Designing a Minibinder for a DUF4157 Domain-Containing Protein

The surface this binder covers is a patch of helices and loops on a DUF4157 domain-containing protein from Bacteroidota, with acidic, basic and aromatic side chains exposed. The binder is a helical protein of 83 residues.

Target sequence: MKNTGFILLLILLSINAQCQSNEFRNQRAQLAVFNIGFNGLIGGVGRLINNEENISGFQAFTKGFYQGAIGGAISHIGLSLTHQIQKQQNISYAWPARLVNSFGTSIIQNSAEGRRMFDRLHLNLFVTRLEYYPYQKRFTGRLFTSSIYGILVVGKNAKFNLKKSLQTGILYFESSQSFSLPGLGASGLATGQVSSIGMNTDLTQDDFYNVYAEETAHILQFDRKVGGNAILSKANKKLSNVSKVYNSLSKYIYFDLNGPLFWLGYKLAGTTHNCNFFEQEAVNYSYRRAYKCN

Starting binder: MSKKEFFAKYRKISKSGKYGGLHNFTDPEAAKQLIKLYKELNLKNKEDKKIAKKVKAALNTVKMFNDDKELREEAEKILEELR

The predicted pose of the binder on its target:
């Protein structure tokens, strides 16, 4: 009975995987298991480090792993929804993909912080981290710092498009030129950075939706990097208590590690674009394919 | 060649292998077919130049990620022409 939610999510993930071609079906199941297991580990390790309940380290880890695994399964579903962007040729599916993923990442971050599963729900929207506390019926909104770096990288030599930003919930920039790919030291015809997507204006219709779906998956990958902030939650609280400047700034600014941790992870996940785990993950979720890694 | 005919051939090439879409152009055979199709365009013609710009993403995939060095270099040369 303790794992009923986990079992139900695995059944739902199995049904979703069976909708793919046989060639790529196993990759989706493997990604589901990875996201459940890895985010379970984030929840367990974070809860162990942040344990202020008079329970054993093993009990803290196990509780954190269970809750983190549920969040990981939900994040997997959110990432899977990026496929609808290209399948339906409709970028508005970025909204449900991001909302479902954020529900999952809220559960993961809560687990790693030692919180109840639904203690706080968060959403990164444009430059704002929105938080809702259901048990206190309280909302907060803060600028999250990684969003500014995303704007600076993506918005350089590009035009902002308000209509498409509102349509998707992700800042939309467009250019007839290439975009910087900082993780690769290269340039490309599209990029997704934190809460900003840049799209080249010269893509075919089919290529546009495939590329946008993939970049949306990258946005969700940034959103999923909640572990660093969660693990350091006590240290951040102590810093707020001893520094009036940091405490005052923290009322309006969320100093997130999503950007730095993603870029570090990206560098460690592979030396070339096609062999990089995050590129393989994004393309599998978004349009049911894999990069050939040579 | 008409715009409709060109993109029908382009879509056929992009879907011809295991990877589909832009990712298919990491394969040397798909890249050869793309470059051959591209070379049927007359860049002095304004409409053909617009068509050529629409496949820059596929040519960039060849340039950056194709297995064949000579095809990567040829795609780079083509992309310089489209600058």
């Amino acid at each position: 009975m303790k794992n009923t939610g986990f079992i139900l999510l695995l059944i739902l993930l199995s049904i979703n995987a069976q909708c793919q071609s046989n060639e790529f079906r196993n990759q989706r199941a493997q990604l589901a298991v990875f996201n459940i297991g890895f985010n379970g580990l984030i929840g367990g390790v974070g809860r162990l480090i942040n344990n202020e309940e008079n329970i054993s380290g093993f009990q803290a880890f196990t509780k954190g792993f269970y809750q983190g695994a549920i969040g990981g399964a939900i994040s997997h579903i959110g990432l899977s929804l990026t496929h609808q962007i290209q399948k339906q040729q409709n970028i508005s599916y970025a909204w449900p993909a991001r909302l479902v993923n954020s529900f999952g990442t809220s559960i993961i971050q809560n687990s790693a912080e030692g919180r109840r599963m639904f203690d706080r729900l968060h959403l990164n929207l444009f430059v704002t981290r929105l938080e809702y506390y259901p048990y206190q019926k309280r909302f907060t909104g803060r600028l999250f710092t990684s969003s500014i770096y995303g704007i600076l990288v993506v918005g350089k030599n590009a035009k902002f498009n308000l209509k498409k930003s509102l349509q998707t919930g992700i800042l939309y920039f467009e250019s007839s030129q290439s975009f910087s790919l900082p993780g690769l030291g290269a340039s490309g015809l599209a990029t997704g950075q934190v809460s900003s997507i840049g799209m080249n204006t010269d893509l075919t219709q089919d290529d546009f939706y495939n590329v946008y779906a993939e970049e949306t998956a990258h946005i969700l990958q940034f959103d999923r990097k909640v572990g660093g902030n969660a693990i350091l939650s006590k240290a951040n609280k102590k810093l707020s208590n001893v520094s009036k400047v940091y405490n005052s700034l923290s009322k309006y600014i969320y100093f997130d590690l999503n950007g730095p941790l993603f870029w570090l992870g990206y560098k460690l996940a592979g030396t070339t674009h096609n062999c990089n785990f995050f590129e393989q993950e994004a393309v599998n979720y978004s349009y049911r394919r894999a990069y050939k890694c040579n | 060649m008409s715009k409709k005919e060109f993109f029908a051939k382009y879509r056929k090439i992009s879907k011809s292998g295991k990877y589909g879409g832009l990712h298919n152009f990491t394969d040397p055979e798909a890249a050869k077919q793309l470059i051959k199709l591209y070379k049927e365009l007359n860049l002095k013609n304004k409409e053909d130049k617009k068509i050529a710009k629409k496949v820059k993403a596929a040519l960039n995939t060849v340039k950056m990620f194709n297995d064949d060095k000579e095809l990567r270099e040829e795609a780079e040369k083509i992309l310089e022409e489209l600058r």

All structures and effects on binding here are computed, not measured. Each design is built from and compared with the baseline, the best design so far, which is initially the starting binder. Replacements are always in the binder, and target residues are marked as such.

1. Are F65K and E70K together predicted to be beneficial, detrimental or neutral? Result: Detrimental. In the baseline, F65 in helix 4 rests against target H273, while E70 in helix 5 has no lasting contact. The variant cannot be placed reliably on the target. Trading an aromatic ring for a charge may cost that packing, but either replacement could be responsible.

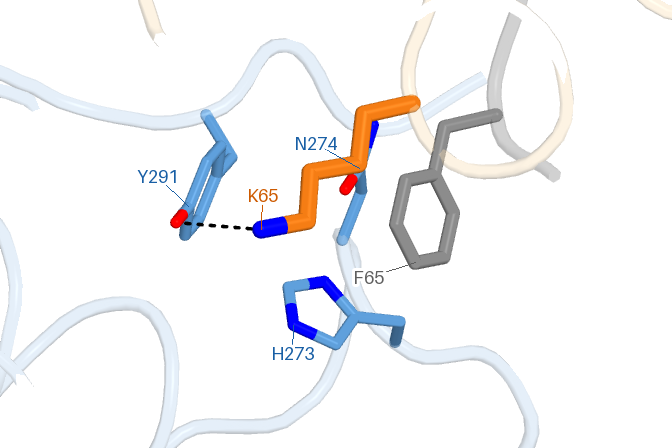
F65K near target H273, N274 and Y291, with the old side chain gray, the new one orange and target residues blue. In every panel, a dashed line is a polar contact in that particular model; the text follows the consensus of the predictions, so the two can differ.

2. Do K54L and F65I make the modelled binding weaker? Result: Yes, weaker. K54 in helix 4 skims the target's T201–T204 loop, and F65 meets target H273; the variant has no dependable binding position. Isoleucine is hydrophobic but lacks phenylalanine's flat face, and leucine removes a charge beside target D202. Either could matter.

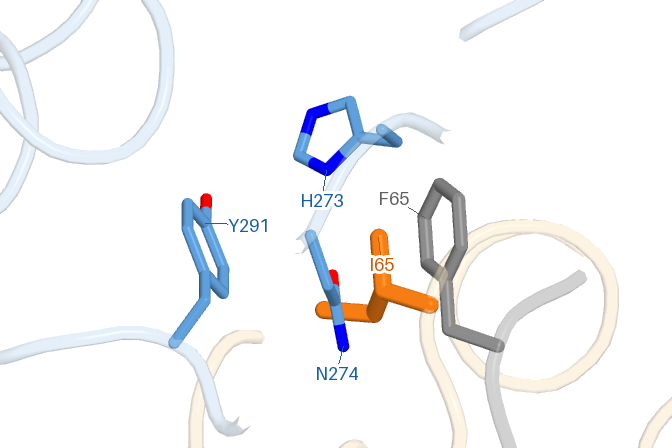
F65I near target H273, N274 and Y291.

3. Is H23Q a predicted gain, loss or wash? Result: A wash. H23 in helix 2 lies against target V283, Y287 and Y291 and hydrogen-bonds to the tyrosines. Glutamine keeps these contacts, suggesting that its amide can stand in for histidine's polar ring. It also bonds to target E214, and binder R11 gains a salt bridge to target D206, without a clear benefit. The baseline stays.

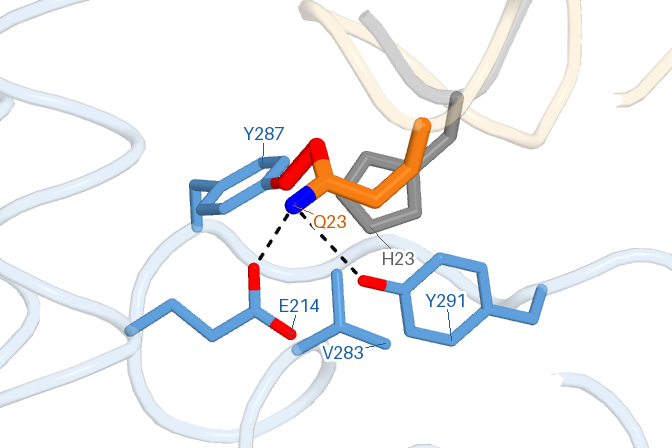
H23Q among target E214, V283, Y287 and Y291.

4. Is H23Q with T61V expected to favour binding? Result: Yes, favourable, and this becomes the baseline. Q23 now hydrogen-bonds to target N274 and leans on target Y291, giving up histidine's other contacts. The bridge from R11 to target D206 appears again. Since H23Q alone is neutral, T61V or the combination seems responsible. Position 61 in helix 4 has no stable target contact before or after, so any effect is probably indirect.

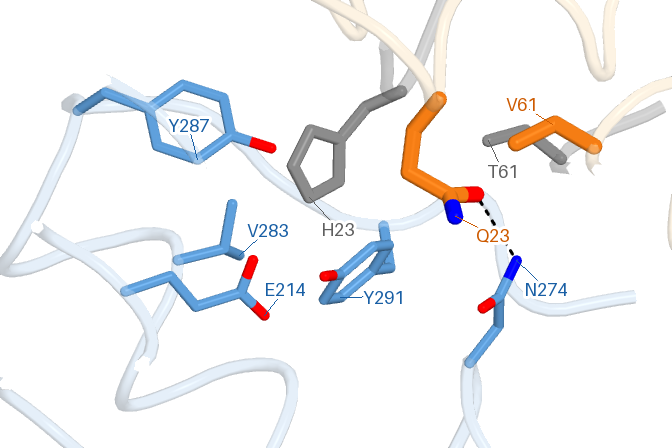
H23Q and T61V, with target E214, N274, V283, Y287 and Y291.

5. Is the R11E, V55F variant predicted to bind more strongly than the baseline? Result: No, far more weakly. R11 in helix 1 pairs with target D206, and V55 in helix 4 just grazes target D202. No trustworthy complex emerges. Glutamate would set like charges together, a plausible cause, though the bulkier F55 may also interfere.

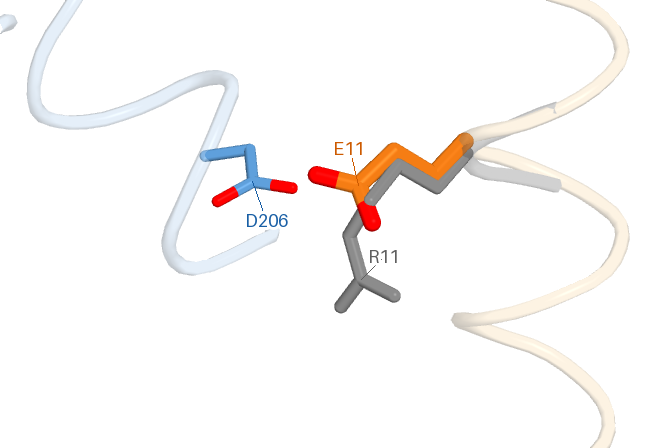
R11E beside target D206, with the variant overlaid on the earlier pose.

6. How does the D67E, E81K variant compare with the baseline in computed affinity? Result: It falls short. D67, in a loop, forms a salt bridge with target K292 and a hydrogen bond with target N294. The longer glutamate keeps the bridge and lies along the lysine but loses the hydrogen bond. Position 81 in helix 5 has no regular target contact in either form. Their separate effects are unresolved here.

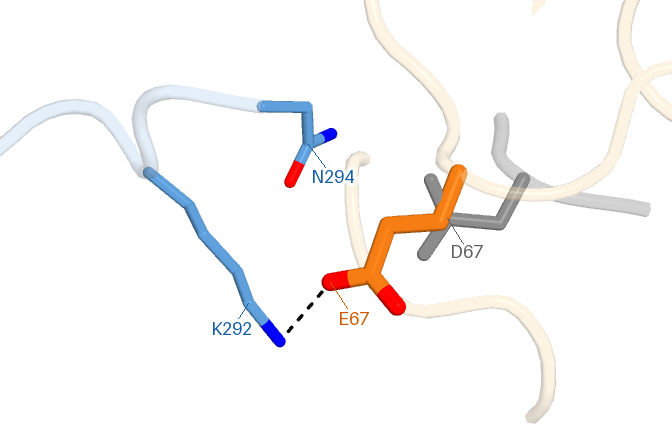
D67E with target K292 and N294.

7. Which predicted label fits Y19N with Q23H: beneficial, detrimental or neutral? Result: Strongly detrimental. Y19, in a loop, lies across target A290, Y291 and K292, and Q23 bonds to target N274. The variant's placement is uncertain. Histidine at 23 is tolerated in the starting binder, so losing tyrosine's broad ring is the likelier cause, though this pair cannot establish it.

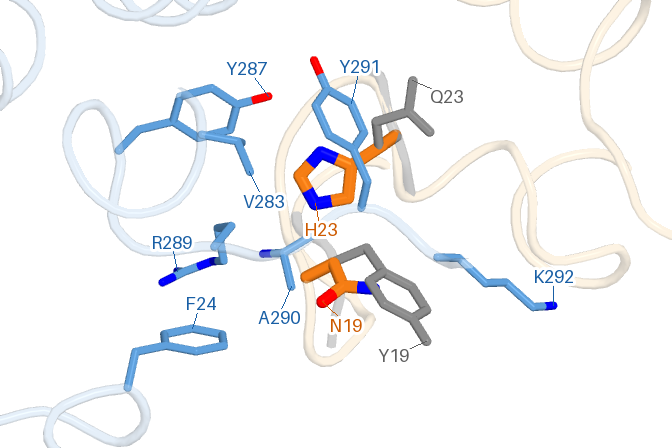
Y19N and Q23H near target Y287 and R289–K292, overlaid on the earlier pose.

8. Does Y19H alone weaken predicted binding? Result: Yes, greatly. With Y19 no longer there to cover target A290, Y291 and K292, no convincing binding mode is found. Histidine is aromatic but smaller and more polar. As with asparagine, the inference is that it offers too little packing surface for this loop.

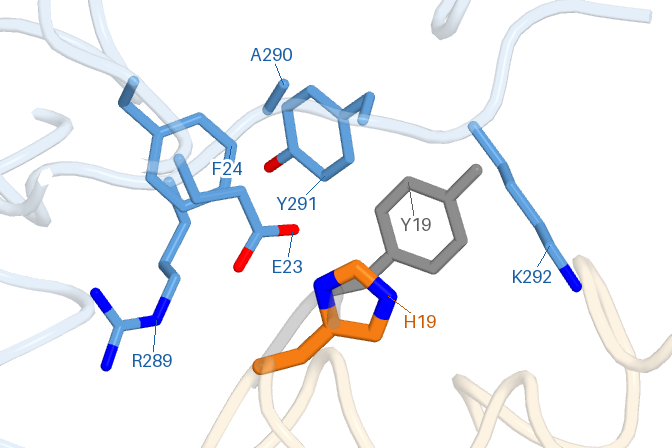
Y19H near target R289, A290, Y291 and K292.

9. Are F7D, D27M, L59F and E73K together a computed gain, loss or wash? Result: A gain, and all are carried forward. F7 in helix 1 sits against target T204, whereas D7 only brushes target Q205. M27, in a loop, lightly meets target K292, while positions 59 and 73 still lack persistent contacts. The binder shifts: R11 settles against target D206, S14 hydrogen-bonds to that aspartate, and K54 rests on target L203. This new seating may explain the gain, but no single replacement can be credited.

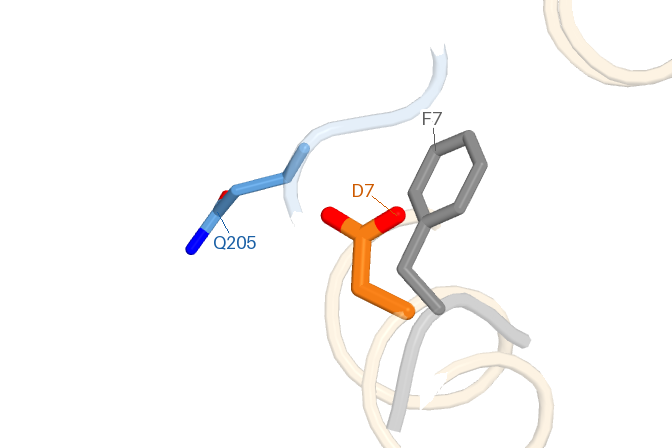
F7D near target Q205, with the old binder overlaid on the new pose.

10. Would F6H with Y10H be favourable for modelled binding? Result: No, very unfavourable. In helix 1, F6 only skims target T204, but Y10 spans target T204, D206 and D207 and hydrogen-bonds to D207. The variant has no well-defined position. Histidine probably cannot match tyrosine's reach and hydroxyl, although F6H may contribute.

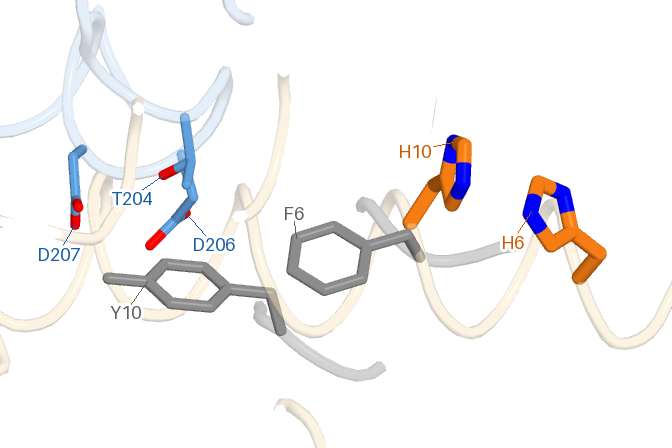
F6H and Y10H near target T204, D206 and D207, overlaid on the earlier pose.

11. Do Y10A, Y19R, Q23I and K54L give a stronger predicted binder than the baseline? Result: No, a much weaker one, with no reliable placement. These replacements remove Y10's ring from target D207, Y19's ring from the target's A290–K292 loop, Q23's amide from target N274, and the lysine lying along target L203 and T204. The loss agrees with earlier tyrosine replacements, but the blame cannot be divided.

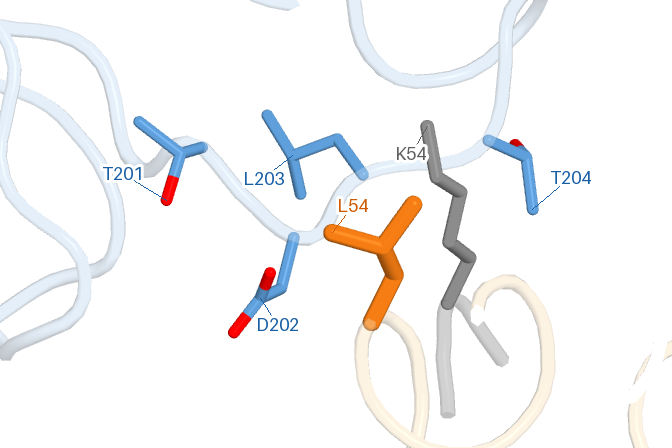
K54L near target T201–T204, overlaid on the earlier pose.

12. How does D67E alone compare with the current baseline in predicted affinity? Result: It falls far short. Both acids form a salt bridge with target K292. Glutamate adds packing against it, and K54 gains a hydrogen bond to the backbone of target T201. The contacts do not explain the drop. Together with design 6, it suggests that this loop needs the shorter acid.

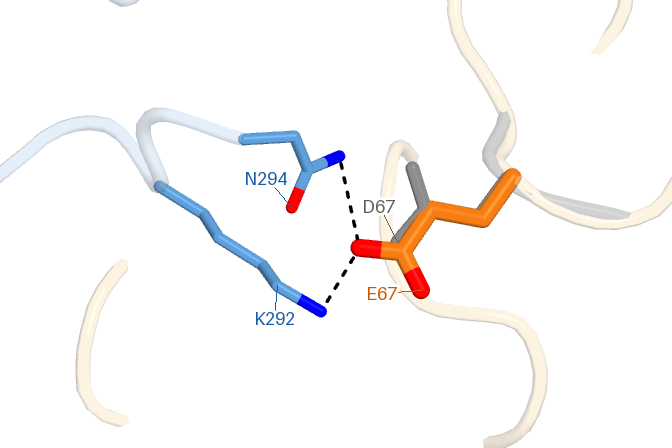
D67E with target K292 and N294, the old binder overlaid on the new pose.

13. Is V55T expected to be beneficial, detrimental or neutral? Result: Beneficial, and it joins the baseline. Position 55 just grazes target T204 before and after, so the contacts offer no explanation. Threonine keeps valine's branched shape and adds a hydroxyl, which may better suit the polar edge of this interface.

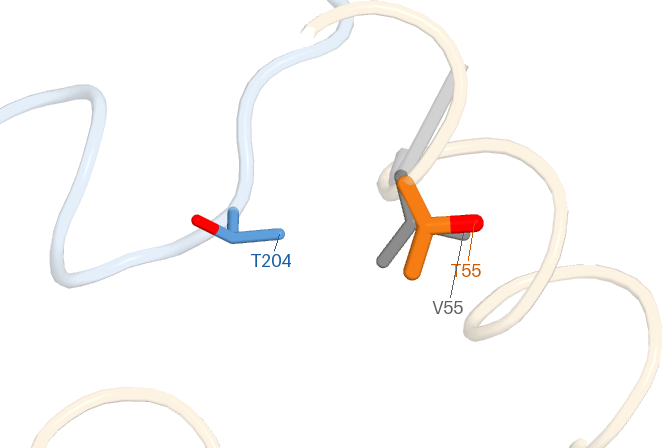
V55T beside target T204.

14. Do K3D, R11K, G17W and L22Y weaken the computed binding? Result: Yes, severely. In the baseline, K3 brushes target Q205, R11 engages target D206 and the backbone of target Q86, G17's backbone bonds to target R289, and L22 rests on target D207. The variant cannot be positioned with confidence. Lysine lacks arginine's broad bonding group, and the large rings could crowd the interface, but no cause is isolated. The baseline stays.

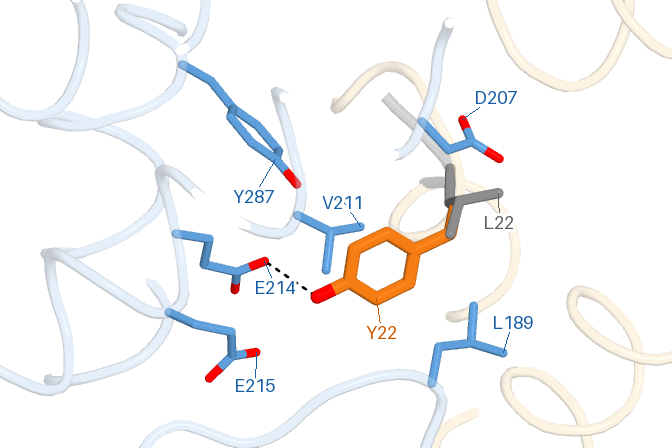
L22Y near target L189, D207, V211, E214, E215 and Y287.

The best design overall is design 13, which carries F7D, H23Q, D27M, V55T, L59F, T61V and E73K. Its interface is modelled with confidence, and its predicted binding is far better than the starting binder's.

Final binder: MSKKEFDAKYRKISKSGKYGGLQNFTMPEAAKQLIKLYKELNLKNKEDKKIAKKTKAAFNVVKMFNDDKELRKEAEKILEELR

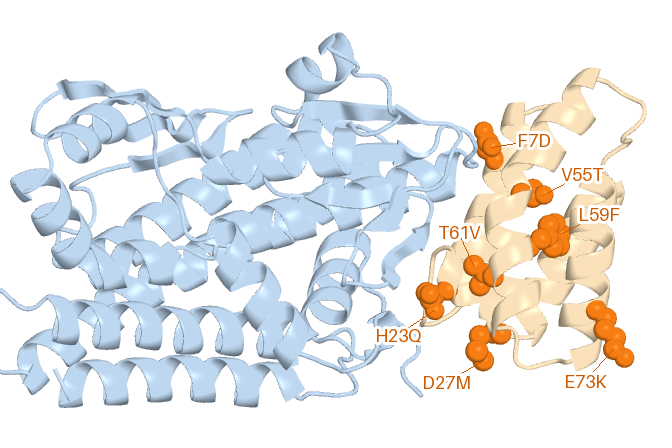
The final complex, with the target pale blue, the binder pale orange and the side chains that differ from the start as orange spheres.

What does this target want? At the target's T204–D207 stretch, the predictions favour a large ring with a hydroxyl at binder position 10, plus hydrogen-bond donors for target D206: arginine at 11 and serine at 14. Binder L22 and K54 supply flanking packing. At the target's R289–K292 loop, they favour tyrosine at 19, backbone hydrogen bonds from binder K15, G17 and K18, and aspartate at 67 facing target K292. Nearby, position 23 accepts a polar glutamine or histidine, and threonine is preferred to valine at the peripheral position 55.

The clearest replacements to avoid are Y19H and D67E, each predicted to be harmful alone. Replacing Y10, R11, K54 or F65, or enlarging G17 and L22, also looks risky, though that evidence comes only from combined replacements.